Interviewer: The target is an HTH arsR-type domain-containing protein from Leuconostoc, and the starting design is an 84-residue minibinder.

Target: MDQKLIIETEKIFKLLGNKQRLTILVLLRAHEYTVSEIIDILDMEQSAVSHQLKLLREAQLVQPKREGRKVVYALSDSHVLTLLKNAMDHVEHRLENDI

Starting design: PRFTFERLHRTLRRAARDGRSGRRLDRIIDRLRRRSPRLARLFRRTLASDDAEDFRTAMFLMRLLGFDRIVRDLKRLYVAVARQ

Backbone model:
């Protein structure tokens, strides 16, 4: 077994283990957004959004795109997106059943 | 009654076009709008589209951002409309 694969996989899960980054990723699943739109929708501080987007971009989970005169952020890795969706669906079903 | 996100989506889209249930829906969305205007616009857009995936995403965001009561009220409206 390639131990580098396990280590790199662990890094991805550690990156995803942050509420602010998870929330940004969930938002970007639906549509591309500018930084100011992300701030407005999520009610987060500008510095926090900028910081989290930098970490996500460096990990190649999001990418800036030029759209006309604006820069929008979009997801760049569909495999991580599918994993996130499955995990969130699982947790949501368990929480609904507890009520 | 049991629901899926697809059934919830379709039912709320119908409710939006009915006078009585549409007014109930508008009041719920107004509560969301007062706290998060952009999220309310996103949610309302999903009611103009038959794309259930965008609707599902909006519902997830509401739960993640602490609007569980809004989600609950939307589900209660679904139940009320589905019984008619």
């Amino acid at each position: 077994m390639d131990q580098k694969l396990i280590i790199e996989t662990e890094k991805i899960f550690k990156l995803l283990g942050n509420k602010q980054r998870l929330t940004i990723l969930v938002l970007l699943r639906a549509h591309e957004y500018t930084v100011s739109e992300i701030i407005d929708i999520l009610d987060m501080e500008q510095s926090a959004v900028s910081h989290q987007l930098k970490l996500l971009r460096e990990a190649q989970l999001v990418q800036p795109k030029r759209e006309g005169r604006k820069v929008v952020y979009a997801l760049s890795d569909s495999h991580v997106l599918t994993l996130l969706k499955n995990a969130m669906d699982h947790v949501e079903h368990r929480l609904e059943n507890d009520i | 009654p049991r629901f899926t996100f697809e059934r919830l989506h379709r039912t709320l889209r119908r409710a939006a076009r009915d006078g009585r249930s549409g007014r109930r829906l508008d009041r719920i969305i107004d509560r969301l709008r007062r706290r998060s205007p952009r999220l309310a616009r996103l949610f309302r857009r999903t009611l103009a589209s038959d794309d259930a995936e965008d609707f599902r995403t909006a519902m997830f965001l509401m739960r993640l951002l602490g609007f569980d009561r809004i989600v609950r009220d939307l589900k209660r409206l679904y139940v009320a409309v589905a019984r008619q």

How does it sit?

Designer: It has no reliably predicted placement on the target. All structures and binding effects here are computed rather than measured.

Interviewer: What does Phe60→Asp do, in the binder's helix 4?

Designer: Phe60 has no dependable contacts to lose. The substitution is computed to be favorable, and this mutant becomes the template, the design that receives further substitutions. Asp60 forms a salt bridge with target Arg29 and rests against Met88, so charge pairing probably helps locate the helix.

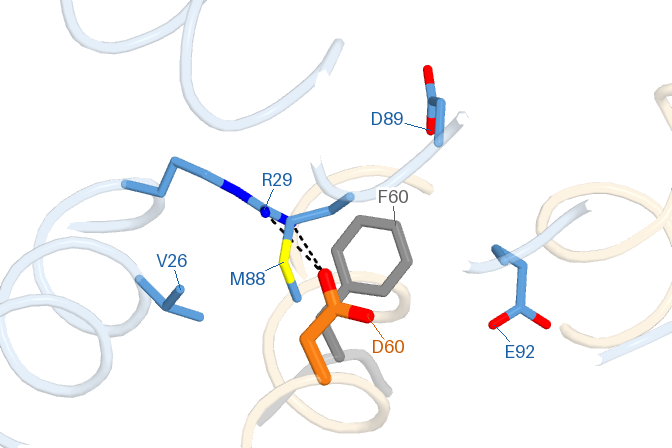
Phe60→Asp near target Arg29 and Met88, with the old side chain gray, the new one orange and target residues blue. Here and below, any dashes link polar atoms that lie close in one sampled model; the text goes by what most predictions agree on, which may be fewer bonds.

Interviewer: And Leu42→Lys + Glu53→Ala?

Designer: Binder Leu42, in helix 3, grazes target Tyr33, while Glu53, in helix 4, grazes target Arg29 and Lys85. Predicted binding is essentially unchanged, so the template stays. Lys42 hydrogen-bonds to Tyr33 and Ala53 loses steady contact, effects that may be small or may cancel.

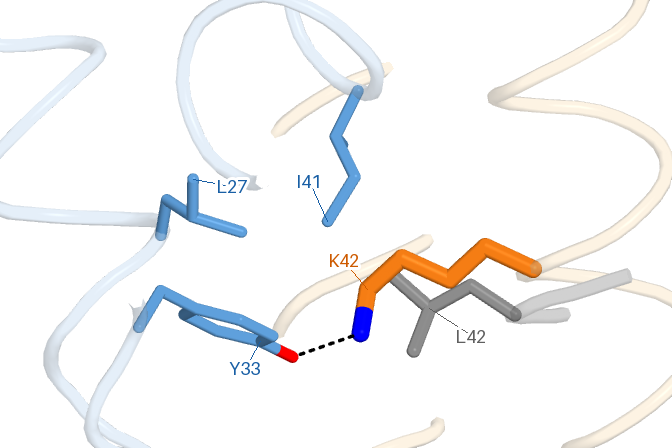
Leu42→Lys near target Leu27, Tyr33 and Ile41.

Interviewer: What about Arg38→Glu + Asp60→Pro?

Designer: Arg38, in helix 3, lies against target Ile41 and pairs with Asp40; Asp60 holds target Arg29. The modelled interface deteriorates sharply, leaving no dependable placement. Both salt bridges are forfeited and proline can distort a helix, so either substitution could be responsible.

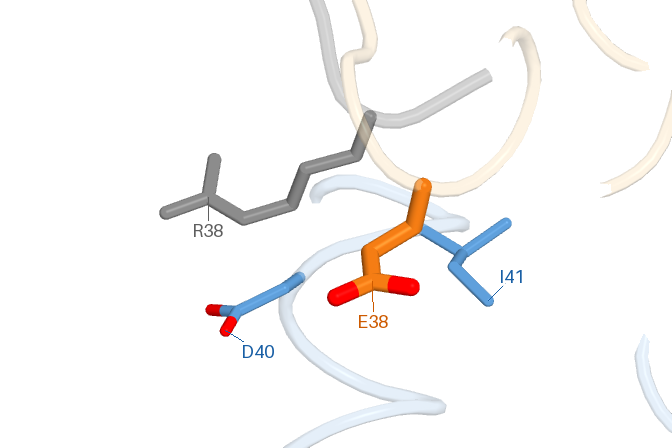
Arg38→Glu near target Asp40 and Ile41.

Interviewer: Phe3→His + Lys75→Trp?

Designer: Loop residue Phe3 rests on target Glu96; Lys75, in helix 5, pairs with target Glu92 and touches Ile99. This is a predicted loss, and the placement becomes uncertain. Removing the charge pair may contribute.

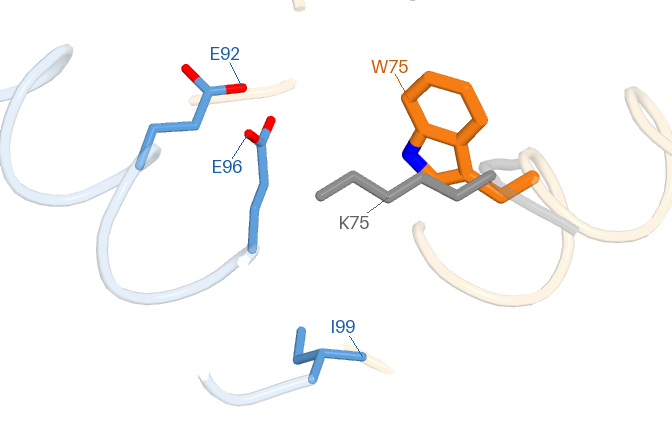
Lys75→Trp near target Glu92, Glu96 and Ile99.

Interviewer: How does Ser36→Met + Asp54→Trp fare?

Designer: Ser36, in a loop, has no lasting contact, and Asp54, in helix 4, only brushes target Ala30. The mutant is predicted to bind much more tightly and becomes the template. Met36 meets target Leu42 and Asp43; Trp54 covers target Ala30 and His31 and hydrogen-bonds to Tyr33. Binder Thr57 shifts from target Ala30 to Leu27, and binder Leu61 reaches target Leu42. Greater nonpolar burial may explain it, though neither substitution can be credited alone.

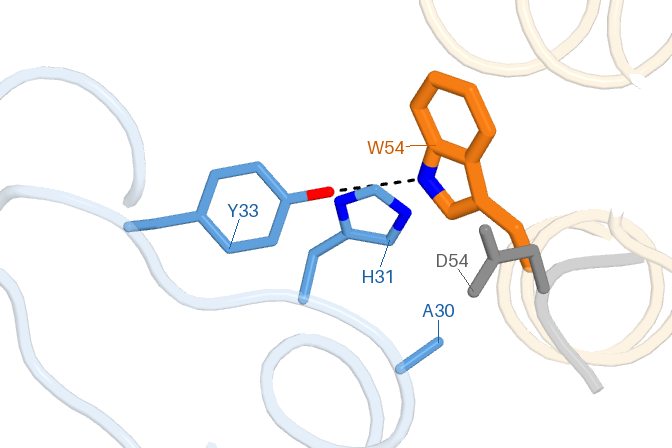
Asp54→Trp near target Ala30, His31 and Tyr33.

Interviewer: And Leu39→Arg + Arg56→Lys?

Designer: Leu39, in helix 3, skims target Ile41. Arg56, in helix 4, pairs with target Asp89, close to the target's positive Arg29 and Lys85. Predicted binding is greatly reduced. With no trustworthy placement, contacts cannot show why.

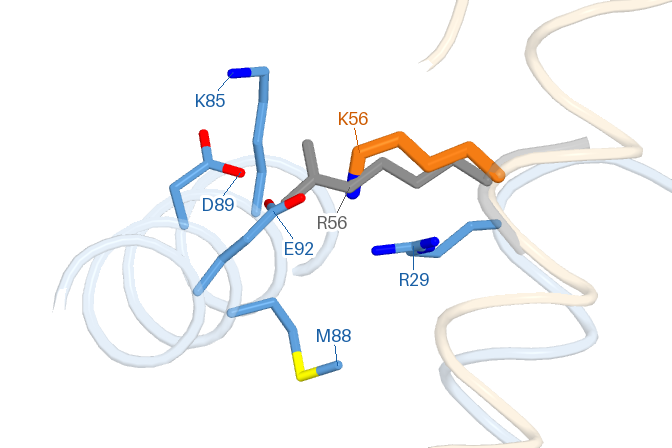
Arg56→Lys near target Arg29, Lys85 and Asp89.

Interviewer: What happens with Asp60→Gln + Leu61→Tyr?

Designer: Asp60 pairs with target Arg29, and its neighbor Leu61 nestles among target Val26, Leu27 and Leu42. The combination is computed to be strongly unfavorable, with no settled arrangement. Glutamine lacks the charge, and tyrosine may overfill that nonpolar patch.

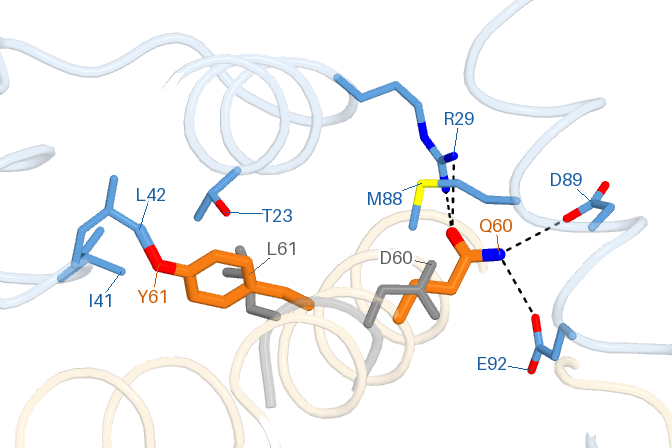
Asp60→Gln + Leu61→Tyr near target Arg29, Leu42 and Met88.

Interviewer: Leu39→Ala + Leu65→Arg?

Designer: Leu39 grazes target Ile41, and Leu65, in helix 4, rests on target Thr23. The predicted loss is large. Ala39 keeps the light touch and Arg65 hydrogen-bonds to the backbone of target Leu42, but binder Leu61 loses that residue. The long, charged arginine may disturb nearby packing.

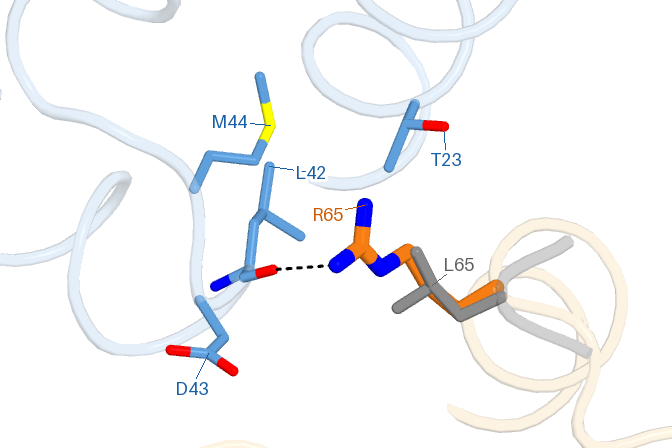
Leu65→Arg near target Thr23 and Leu42.

Interviewer: How about Met36→Gln + Arg56→Trp?

Designer: Met36 lies on target Leu42 and Asp43, and Arg56 pairs with target Asp89. This mutant is predicted to bind far more weakly. Gln36 hydrogen-bonds to the backbone of target Ile41, Trp56 leans on target Arg29 and Lys85, and binder Leu61 leaves target Leu42. Losing methionine's nonpolar contact may matter, but it isn't isolated here.

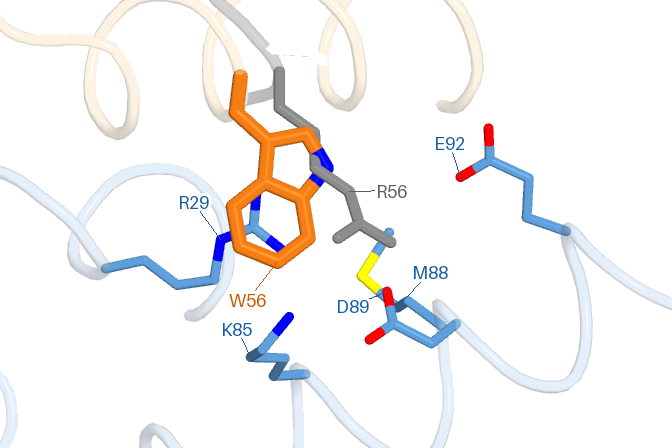
Arg56→Trp near target Arg29, Lys85 and Asp89.

Interviewer: And Phe3→Asn + Met36→Val?

Designer: Phe3 now only brushes target Glu96, while Met36 covers target Leu42 and Asp43. The modelled interface deteriorates greatly. Asn3 has no stable partner, and Val36 just reaches target Ile41 and Asp43. Binder Trp54 and Lys75 lose target Ala30 and Glu92, respectively. Valine may be too short, although Asn3 could contribute.

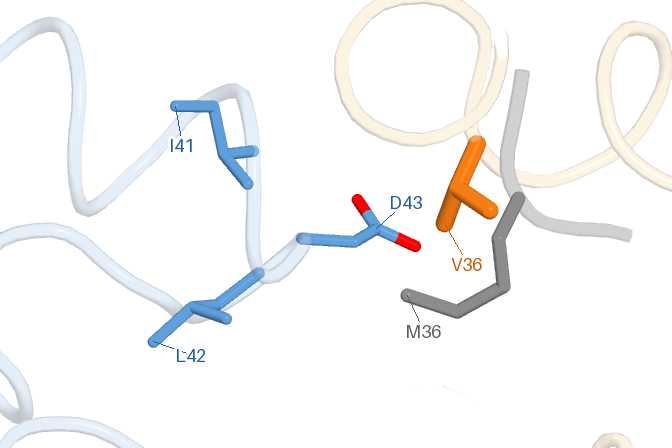
Met36→Val near target Ile41, Leu42 and Asp43.

Interviewer: What about Arg38→Gly + Thr57→Val?

Designer: Arg38 lies against target Asp40 and Ile41, and Thr57, in helix 4, against target Val26 and Leu27. Predicted binding is improved, and both substitutions enter the template. Val57 contacts target Leu27 and Arg29. Gly38 makes little contact, but binder Leu39 gains a backbone-to-backbone hydrogen bond with target Ile41. Binder Arg41 pairs with target Asp40, and Arg56 replaces Lys75 as a partner of target Glu92. Glycine may let helix 3 approach, while valine may suit the nonpolar surface.

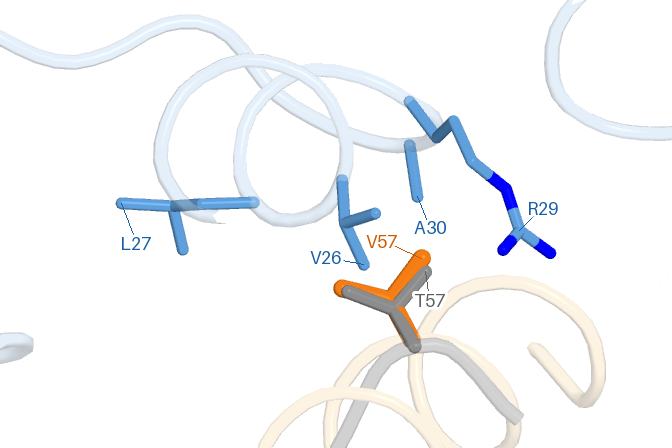
Thr57→Val near target Val26, Leu27 and Arg29.

Interviewer: Trp54→Thr?

Designer: Trp54 touches target Ala30, His31 and Tyr33. Predicted binding stays about level, and the template keeps tryptophan. Thr54 merely grazes Ala30, while binder Met36, Val57 and Leu61 pick up target Asp43, Ala30 and Thr23, respectively. The ring seems dispensable here, perhaps because those contacts compensate.

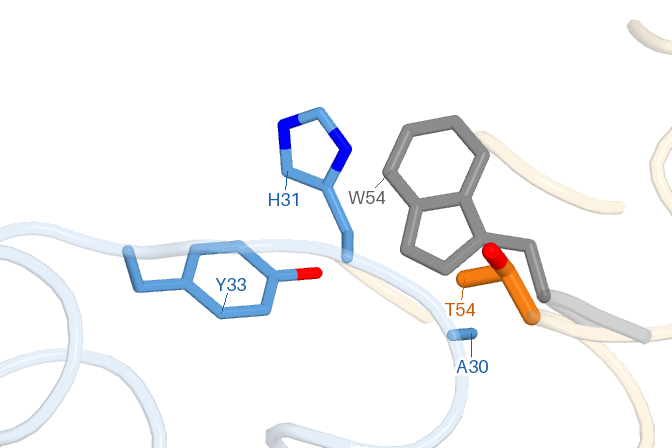
Trp54→Thr near target Ala30, His31 and Tyr33.

Interviewer: What does Gly38→Tyr do?

Designer: Gly38 lightly touches target Asp40 and Ile41. The substitution is computed to be unfavorable. Tyr38 presses against both, and some packing is added nearby, but the binder loses Leu39's backbone hydrogen bond and the salt bridges from Arg41 to target Asp40 and Arg56 to target Glu92. Bulk here probably obstructs the backbone's close approach.

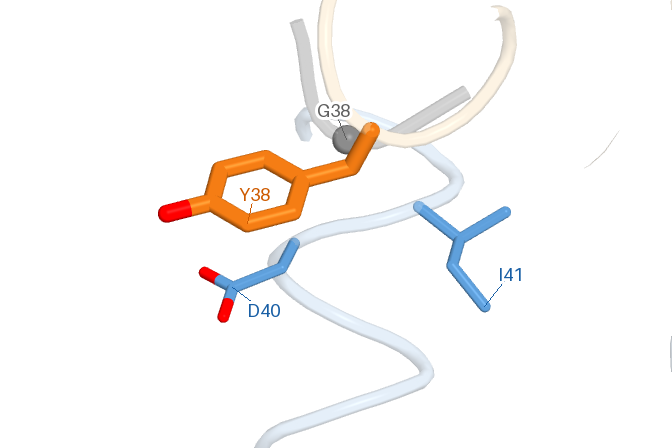
Gly38→Tyr near target Asp40 and Ile41.

Interviewer: And Leu64→Glu, in helix 4?

Designer: Leu64 sits on target Val26, with a backbone hydrogen bond to target Lys19. There is a large predicted loss. Glu64 only skims target Lys19 and Thr23. Although binder Glu53 gains a salt bridge to target Arg29, Asp60 and Leu61 come away from target Met88 and Leu42. A carboxylate is costly to strip of water, so it probably suits this nonpolar spot poorly.

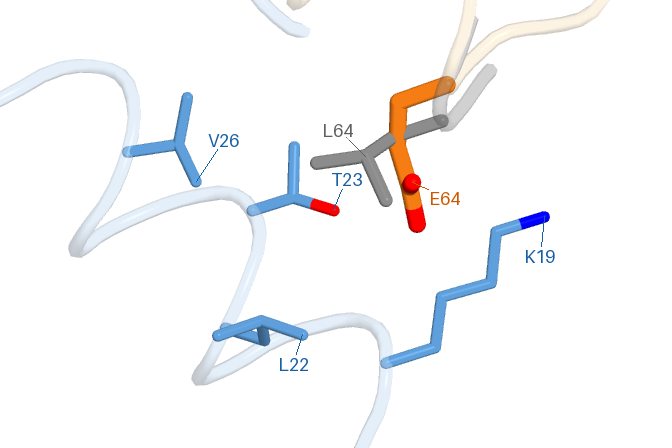
Leu64→Glu near target Lys19, Thr23 and Val26.

Interviewer: How does Arg56→Thr fare?

Designer: Arg56 pairs with target Asp89 and Glu92 but lies near Arg29. The change is computed to be roughly neutral and isn't kept. Thr56 brushes Arg29, and binder Leu61 loses target Leu42. Relief from repulsion may offset the missing salt bridges.

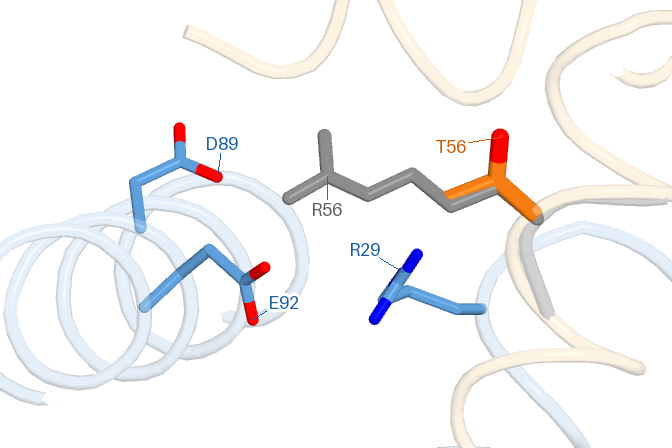
Arg56→Thr near target Arg29, Asp89 and Glu92.

Interviewer: And Phe5→Ser + Arg56→Thr?

Designer: Phe5, in helix 1, rests on target Glu92, which also pairs with binder Arg56. Predicted binding is about the same, so the template stands. Ser5 makes no lasting contact, and the other shifts repeat those of Arg56→Thr alone, suggesting that Phe5 adds little.

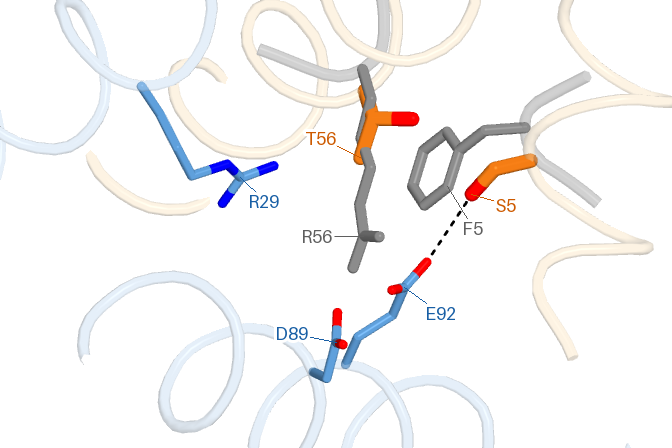
Phe5→Ser + Arg56→Thr, shown with target Arg29, Asp89 and Glu92.

Interviewer: Val57→Phe?

Designer: Val57 fits against target Leu27 and Arg29. The modelled interface deteriorates severely. Phe57 lies on Arg29 and Ala30 instead. Despite some new packing elsewhere, binder Trp54 loses Ala30, Leu64 loses its bond to target Lys19, and Asp60 nears the target's like-charged Glu92. The ring probably displaces helix 4.

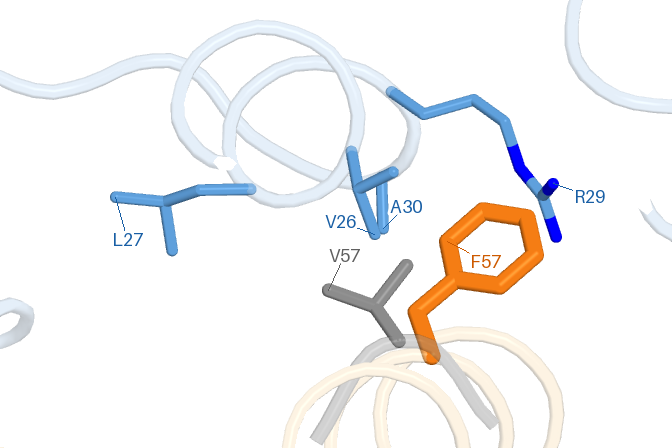
Val57→Phe near target Leu27, Arg29 and Ala30.

Interviewer: What about Leu42→Ile + Leu64→Glu?

Designer: Binder Leu42 grazes target Leu27, Tyr33 and Ile41, while Leu64 engages target Val26 and Lys19. The mutant is predicted to bind much more weakly and has no reliable placement. Glu64 is the likelier cause, given its effect alone.

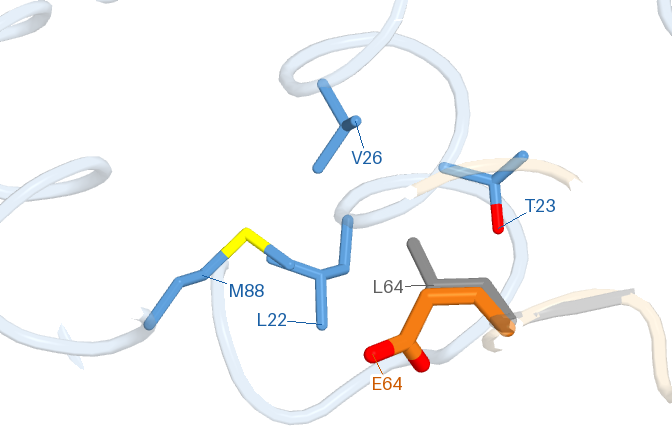
Leu64→Glu near target Leu22, Thr23 and Val26, with the mutant laid onto the template's pose.

Interviewer: Which design ranks highest overall?

Designer: The template carrying Ser36→Met + Arg38→Gly + Asp54→Trp + Thr57→Val + Phe60→Asp. It shows a large predicted gain over the start and a confidently modelled interface.

Final design: PRFTFERLHRTLRRAARDGRSGRRLDRIIDRLRRRMPGLARLFRRTLASDDAEWFRVAMDLMRLLGFDRIVRDLKRLYVAVARQ

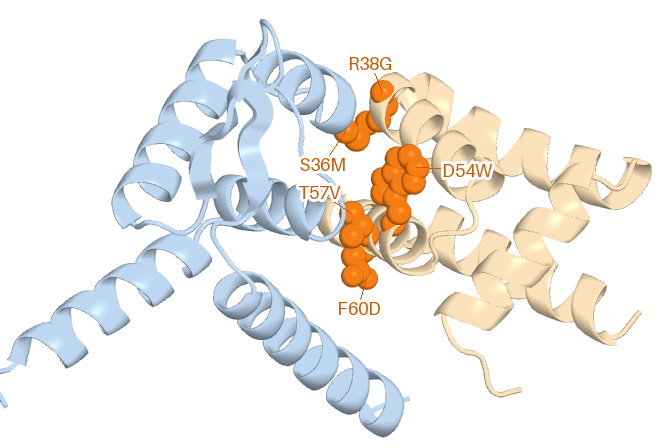
The final complex, with the target pale blue, the binder pale orange and side chains that differ from the start as orange spheres.

Interviewer: So what does this target want from a binder?

Designer: The predictions favor an interface carried by helix 4. Asp60 supplies a negative charge for target Arg29, while Val57, Leu61, Leu64 and Leu65 lay aliphatic side chains across target Thr23, Val26, Leu27 and Leu42. Alongside, binder Glu53 and Arg63 pair with target Lys85 and Glu92.

They also favor glycine at binder position 38, beside target Asp40 and Ile41, and probably a long nonpolar residue at 36, although the evidence for 36, 61 and 65 comes only from paired substitutions. Binder positions 54 and 56 each tolerate threonine, and 5 appears to tolerate serine, so a visible contact need not be essential. The clearest things to avoid are aromatic bulk at 38, 57 or 60 and a negative charge at 64.